Our target is a PIN domain-containing protein from Acidobacteriota.

Target sequence: MKYLVDTVVWLWSLDSVERLGTEGREILENGREEIYLSAASCWELSIKMRLGKLNFPGPPAHYVPKFMAKQGLRPLPVTHSHAAKVYDLPAHHRDPFDRLLIAQSVLEELVILTSDRVFEKYPVQLVWCG

Starting nanobody, numbered sequentially along the chain: QVQLQESGGGLVQAGGSLRLSCAASGRTFRISITGWFRQAPGKEREFVAAVYTAFGIPYNADSVKGRFTISRDNAKNTVSLQMNSLKPEDTAVYYCAAKESLLNENDEFDYWGQGTQVTVSS

Folding the sequences together gives this model.
């Protein structure tokens, strides 16, 4: 299976692993699964670091590639097709980062690792990680 | 609580090397970042280096980049600072510090050691 980790689950995997449910934790820690990290989640993390809501000594560019290498995460760039697909989504969210992850999941046929039940309202496969 | 104890300070000639160690005890399982700060007489305390403990990812201040190396020994719950090519301006009290959570509104470190003196003679 190919997975897409949402931003909150990714942040929990870095700081608060105990919040992850058994299935999500096993998928993230397995090392054999194809798990993608969206550039949208990297952007959101960068915002949190700038706002002081995620506190590393040093910038996101120093840490993100190293997190991905250690966690075995594959890069998922945001394409024009991904961005345009957001238009087709029902209006269940206001969060533009989450809407973009959903669009990518639909187009790239990825299973979302999420702790947000609102994702169930979209035409995506998910694993509950909360 | 977490308690931090520094060791390895001393007097060294310019160009020499020292290795500082920081031993952590107590409820250490929640420590996300361990690092080093230093304070020279009459100056503000400044960041030197830190390591993200889960993955051992180091980060150095520009002033020590290429000369100092921070590393963590998971088995011994210690963090070390290898200081090479020391200069008189590196003279300071060096403090070990630790931070529990990355996801809080405060960028300050939660626990501090007592400090160890490093003196670099010219």
């Amino acid at each position: 299976m190919k997975y897409l980790v949402d931003t909150v689950v990714w942040l929990w995997s870095l700081d608060s692993v105990e919040r992850l449910g058994t299935e999500g934790r096993e998928i993230l820690e397995n090392g054999r699964e194809e798990i993608y990290l969206s550039a949208a989640s990297c952007w959101e993390l960068s915002i949190k670091m700038r706002l002081g809501k995620l506190n590393f000594p040093g910038p996101p560019a120093h840490y993100v590639p190293k997190f991905m290498a250690k966690q075995g995460l594959r890069p998922l760039p945001v394409t024009h097709s991904h961005a345009a697909k957001v238009y087709d989504l029902p209006a269940h969210h206001r969060d533009p980062f989450d809407r973009l992850l959903i669009a990518q999941s639909v187009l790239e046929e990825l299973v979302i690792l999420t702790s947000d039940r609102v994702f169930e309202k979209y035409p995506v496969q998910l694993v509950w990680c909360g | 609580q977490v308690q931090l104890q520094e060791s390895g300070g001393g007097l060294v000639q310019a160009g020499g090397s020292l290795r500082l160690s920081c031993a952590a005890s107590g409820r250490t399982f929640r420590i996300s970042i361990t690092g080093w700060f230093r304070q020279a007489p009459g100056k503000e305390r400044e960041f030197v280096a830190a390591v993200y403990t889960a993955f051992g990812i180091p980060y150095n201040a520009d002033s020590v980049k290429g000369r100092f190396t921070i590393s963590r020994d998971n088995a011994k719950n210690t963090v070390s600072l290898q200081m090479n090519s020391l200069k008189p301006e590196d003279t300071a009290v060096y403090y070990c510090a630790a931070k529990e959570s990355l996801l809080n509104e405060n960028d300050e470190f939660d626990y501090w050691g007592q400090g160890t003196q490093v003196t670099v003679s010219s």

Every structure and outcome here is a computer prediction, and none is a laboratory measurement.

## Mutant 1

We begin in the binder's CDR3, with L to G at position 102 and L to V at position 103. L102 touches target D15 and F56, and its backbone hydrogen-bonds to D15 and N55. L103 rests against target D15 and L54.

This mutant is far less likely to bind, by the model, so the starting design remains the current lead. No reliable placement emerges. Both side chains shrink, and glycine may also loosen the loop.

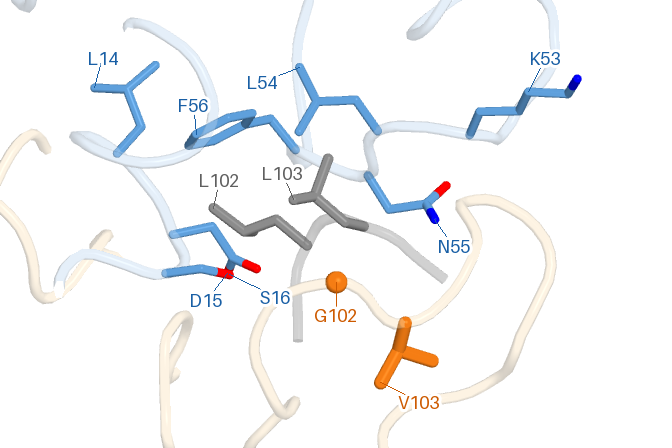
L to G at position 102 and L to V at position 103, overlaid on the earlier pose near target D15, L54 and F56, with old side chains gray, new ones orange and target residues blue. Each close-up shows one of several predicted models, with close polar atoms joined by dashes; some don't hold up in repeat predictions, and the text doesn't count them.

## Mutant 2

Next come F to Q at position 55, in CDR2, and K to T at position 99, in CDR3. F55 lies against target L14, F67, K70 and Q71, while K99 touches target N55.

The pair underperforms badly in silico, and its position on the target is uncertain. Polar glutamine may be a poor substitute for a ring among hydrophobic neighbors, though losing the lysine could also matter.

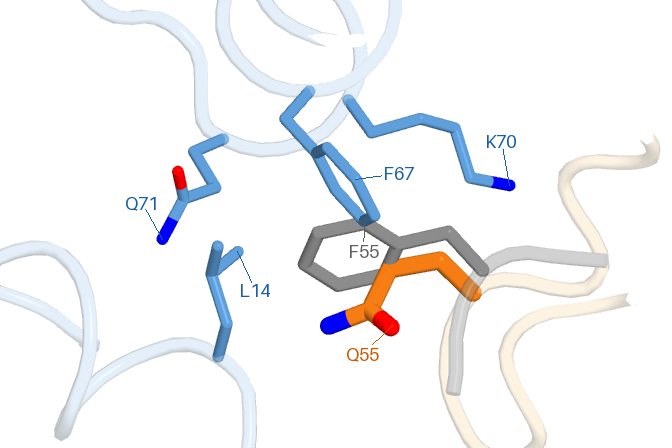
F to Q at position 55, near target L14, F67, K70 and Q71.

## Mutant 3

Now consider F to Y at position 55 and I to V at position 57. F55 meets target L14, F67, K70 and Q71, and I57 covers target Y63, K66 and F67.

Together they are expected to hurt considerably. Yet both new residues keep those partners, and binder Y59 adds target Y63. The contacts don't explain this result.

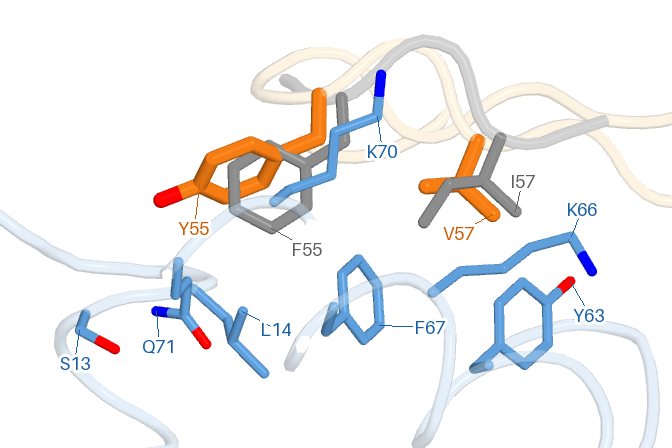
F to Y at position 55 and I to V at position 57, beside target L14, Y63, F67 and K70.

## Mutant 4

Back in CDR3, we have L to I at position 102 and D to G at position 107. L102 contacts target D15 and F56, with backbone hydrogen bonds to D15 and N55. D107 only grazes target N55.

This mutant outperforms in silico and becomes the current lead. I102 keeps the old interactions and also nestles against target L54 and N55, although binder N106 loses a hydrogen bond to N55. G107 stays peripheral. Isoleucine's branching may fit better, but we can't separate the two replacements.

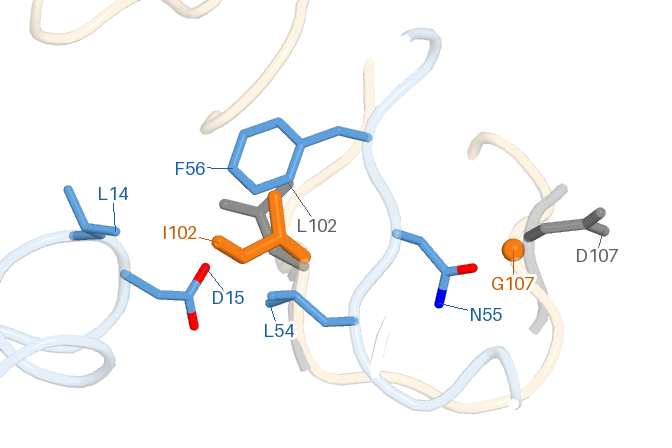
L to I at position 102 and D to G at position 107, near target D15, L54, N55 and F56.

## Mutant 5

On that lead, take I to Y at position 57 and Y to V at position 59. I57 touches target Y63, K66 and F67, and Y59 lies along target P57, G58, P59 and H62.

By the model, binding is much less likely, with no dependable pose. Tyrosine may crowd the target helix, while valine may be too short to cover the adjoining loop.

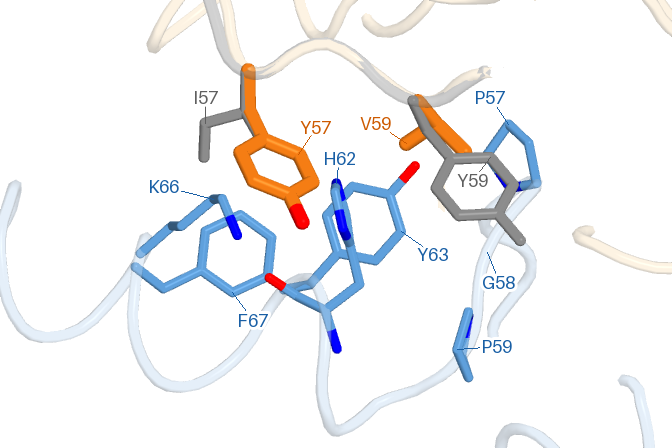
I to Y at position 57 and Y to V at position 59, overlaid on the earlier pose near target P57, H62, Y63 and F67.

## Mutant 6

Here we pair P to G at position 58 with S to A at position 101. The backbone of P58 hydrogen-bonds to target H62, and S101 hydrogen-bonds to target D15.

These replacements are expected to hurt a great deal. G58 keeps its bond and binder Y52 gains contact with target L14, but A101 hardly reaches D15. The missing hydroxyl, a floppier CDR2, or both could be responsible.

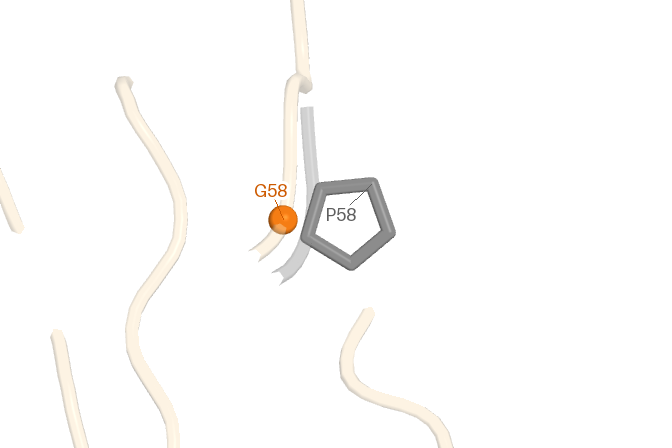
P to G at position 58, with no target residue near enough to be drawn.

## Mutant 7

What about Y to F at position 59 with L to P at position 103? Y59 spans target P57 through P59 and H62, while L103 meets target D15 and L54.

In silico, the mutant underperforms severely and cannot be placed with confidence. Proline may distort CDR3 next to its backbone hydrogen bonds, so we can't pin the result on the tyrosine's lost hydroxyl.

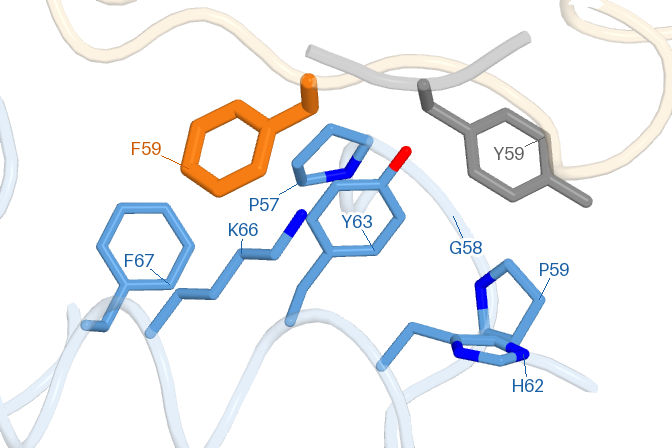
Y to F at position 59, near target P57, G58, P59 and H62.

## Mutant 8

This one combines I to F at position 33, in CDR1, with I to Q at position 102. I33 touches target F56 and P57, and I102 sits against target D15, L54, N55 and F56.

The model rates it far less likely to bind and offers no trustworthy arrangement. The ring may be too bulky, or glutamine too polar beside target L54 and F56.

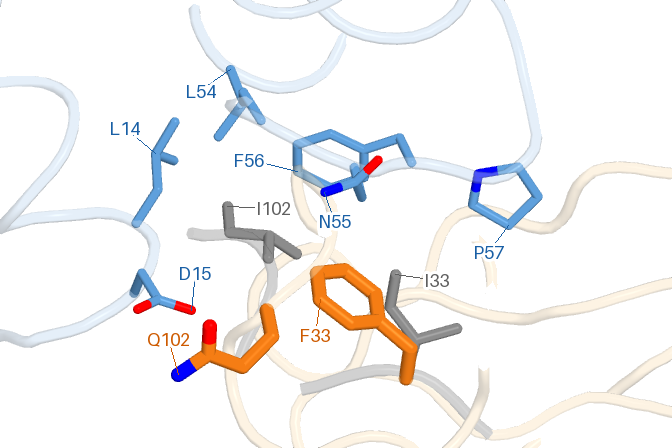
I to F at position 33 and I to Q at position 102, overlaid on the earlier pose near target D15, F56 and P57.

## Mutant 9

Now two CDR2 rings change: Y to F at position 52 and F to Y at position 55. Y52 hydrogen-bonds to the backbone of target L14 and touches F56 and F67. F55 contacts target L14, F67, K70 and Q71.

The combination is expected to help, and both replacements join the current lead. F52 gives up the hydrogen bond but adds target P57 and Y63. Y55 lets go of target L14, which binder A54 picks up. Since mutant 3 also carried Y55, its value may depend on its neighbors; perhaps F52 settles more readily among the target's rings.

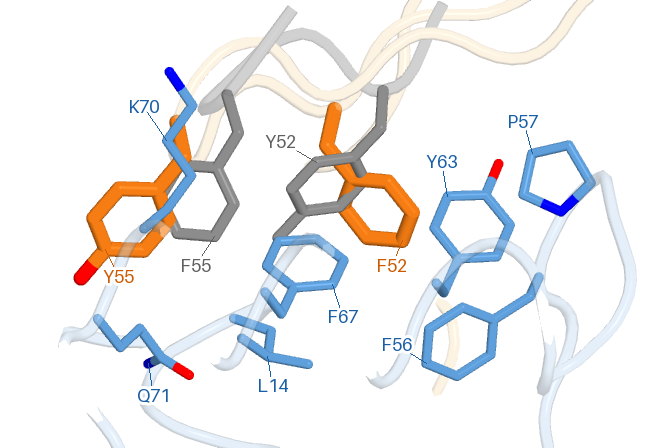
Y to F at position 52 and F to Y at position 55, among target L14, F56, Y63 and F67.

## Mutant 10

We turn to S to D at position 101 and N to Y at position 106. In this lead, S101 hydrogen-bonds to target D15, and N106 again has a backbone hydrogen bond to target N55.

This mutant underperforms in silico. D101 forms a salt bridge with target R19 but brings its negative charge close to D15, and Y106 merely brushes target G52. Repulsion and the lost hydrogen bonds plausibly outweigh the gain.

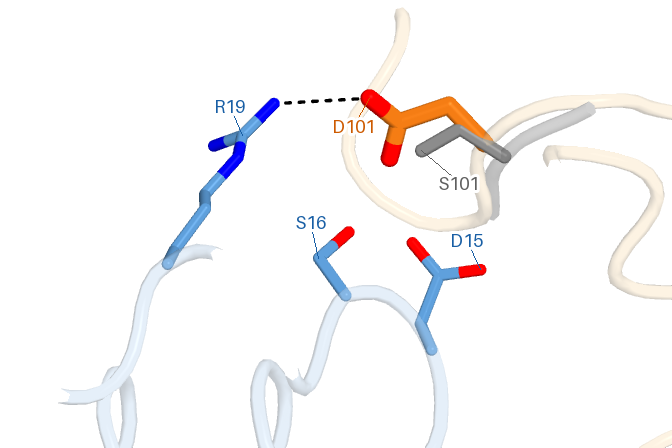
S to D at position 101, near target D15, S16 and R19.

## Mutant 11

Next are S to D at position 32 and Y to D at position 55. S32, in CDR1, hydrogen-bonds to target D15, and Y55 leans on target F67, K70 and Q71.

Binding becomes far less likely, by the model, and the pose is unresolved. One aspartate probably repels target D15, while the other removes a ring from the helix surface.

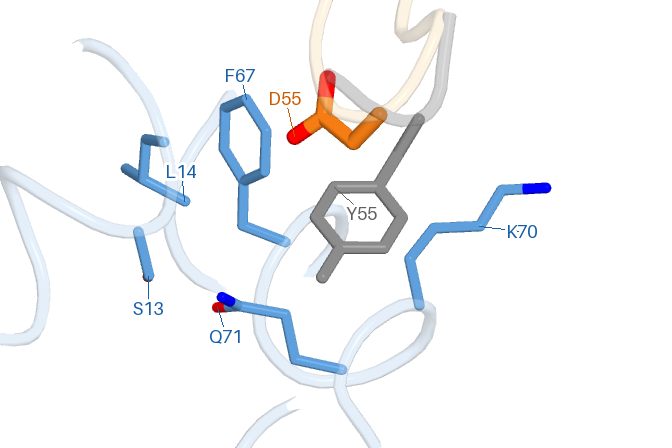
Y to D at position 55, overlaid on the earlier pose near target F67, K70 and Q71.

## Mutant 12

Consider F to L at position 52 with E to D at position 105. F52 sits among target F56, P57, Y63 and F67, and E105 makes a salt bridge with target K53.

The pair is expected to hurt. L52 loses target P57, and binder A54, Y55 and I57 also shed contacts. D105 keeps the charge but not the bridge. Both side chains may simply lack the reach.

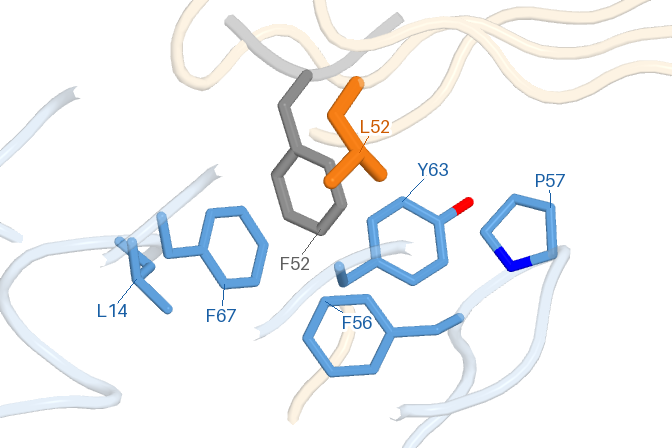
F to L at position 52, among target F56, P57, Y63 and F67.

## Mutant 13

The replacements here are Y to L at position 59 and N to Q at position 106. Y59 covers target P57, G58, P59 and H62, and N106 has its backbone bond to target N55.

The mutant underperforms by a wide margin in silico. Q106 preserves the bond, whereas L59 touches only target P57 and Y63. That suggests a broad, flat ring suits this proline- and glycine-rich loop better than leucine does.

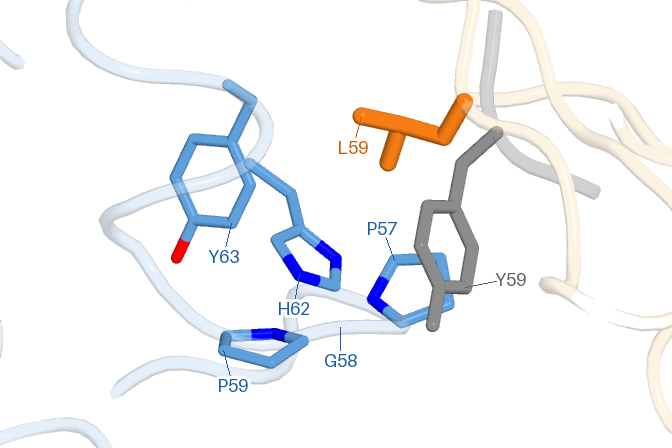
Y to L at position 59, beside target P57, G58, P59, H62 and Y63.

## Mutant 14

Now Y to D at position 55 comes with E to D at position 100. Y55 contacts target F67, K70 and Q71, while E100 scarcely meets target D15.

This is expected to hurt substantially. D55 retains only F67, with no salt bridge to target K70, and D100 remains marginal. Losing the ring is the likelier cause, though it isn't isolated.

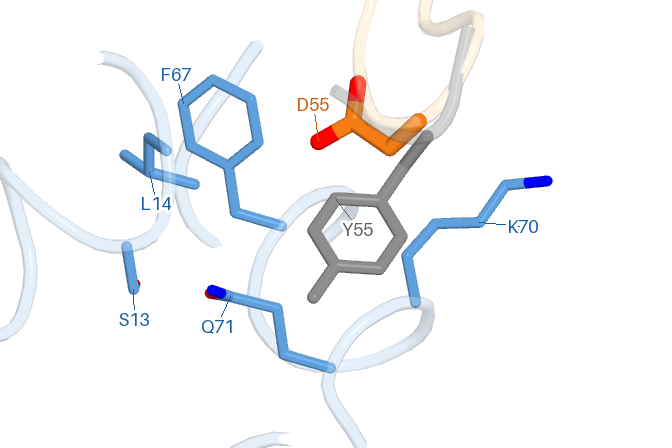
Y to D at position 55, near target L14, F67, K70 and Q71.

## Mutant 15

Take Y to N at position 55 and Y to E at position 59. The first tyrosine rests on target F67, K70 and Q71, the second on target P57 through P59 and H62.

By the model, this mutant is much less likely to bind, and no convincing complex forms. Smaller polar groups presumably can't replace the surface those rings bury.

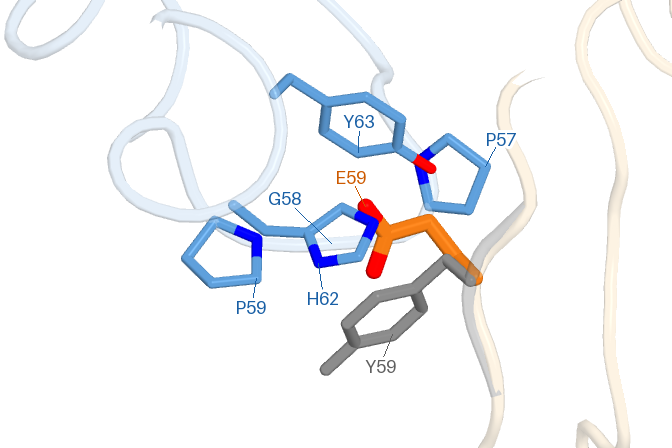
Y to E at position 59, overlaid on the earlier pose near target P57, P59 and H62.

## Mutant 16

In CDR3 we have I to T at position 102 and L to T at position 103. I102 currently touches target D15, N55 and F56, and L103 touches target L11 and D15.

The pair underperforms in silico. T102 keeps the backbone bonds and adds a hydrogen bond to D15, but binder S101 loses its own, and T103 only skims target K53 and L54. The new polar contact apparently doesn't repay the lost hydrophobic packing.

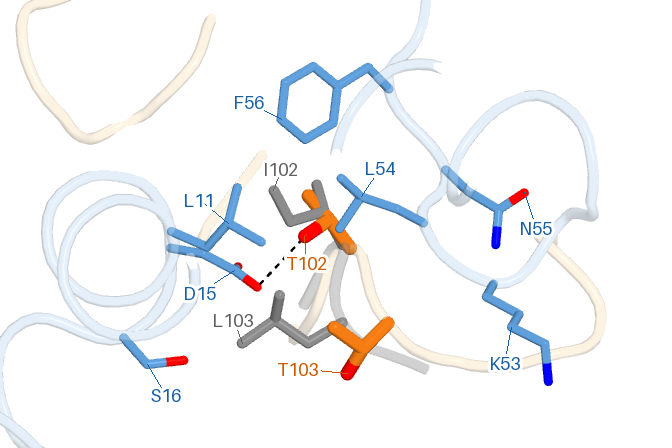
I to T at position 102 and L to T at position 103, near target L11, D15, L54 and F56.

## Mutant 17

Here we have I to V at position 57 and L to F at position 103. I57 meets target Y63, K66, F67 and K70, and L103 meets target L11 and D15.

This mutant is more likely to bind, by the model, and becomes the current lead. F103 keeps its partners and adds target W12 and L54, while V57 gives up K70. The larger ring probably fills a hydrophobic patch, though valine's contribution remains unknown.

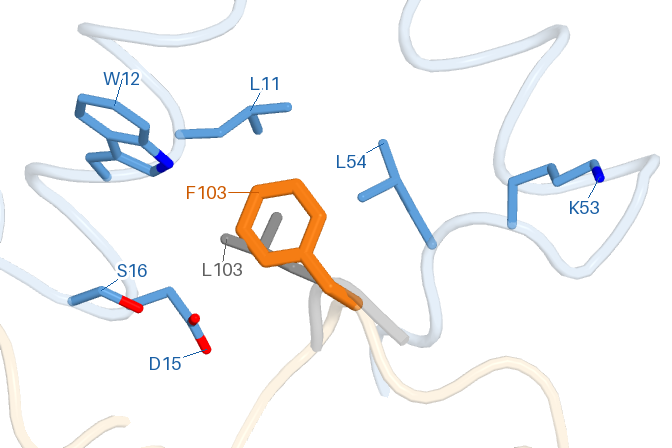
L to F at position 103, near target L11, W12, D15 and L54.

## What the target wants

Mutant 17 is our best design overall, and it far outperforms the start in silico. It carries F52, Y55, V57, I102, F103 and G107.

Final sequence: QVQLQESGGGLVQAGGSLRLSCAASGRTFRISITGWFRQAPGKEREFVAAVFTAYGVPYNADSVKGRFTISRDNAKNTVSLQMNSLKPEDTAVYYCAAKESIFNENGEFDYWGQGTQVTVSS

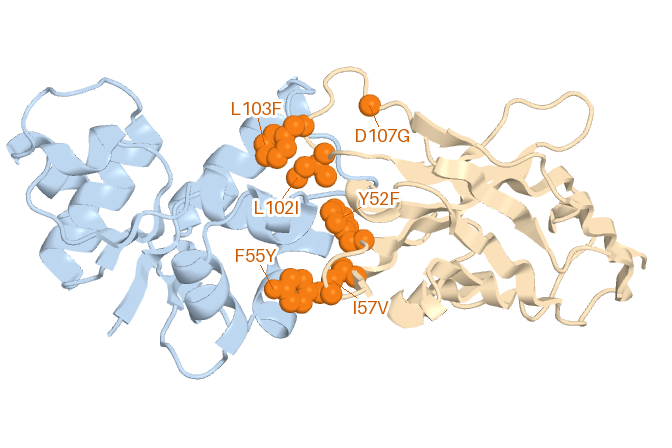
The whole final complex, with the target pale blue, the binder pale orange and side chains that differ from the start as orange spheres.

The predictions favor an aromatic CDR2: F52 against target F56, Y63 and F67, a ring at position 55 beside target F67 and K70, and Y59 along the target's P57 to P59 loop. A branched hydrophobic residue fits binder position 57, with proline retained at 58.

In CDR3, they favor I102 and F103 against the target patch around L11, W12, L54 and F56, with backbone hydrogen bonds to D15 and N55. The best design also keeps S32 and S101 as neutral partners for target D15, and E105 reaching target K53.

The predictions argue against acids at binder positions 32 and 101, nonaromatic residues at 52, 55 and 59, and glycine, proline or polar residues in the 102 to 103 stretch. Because every mutant changes two residues, these preferences are inferences, and context matters: Y55 and V57 together are expected to hurt the starting design, yet both belong to the best one.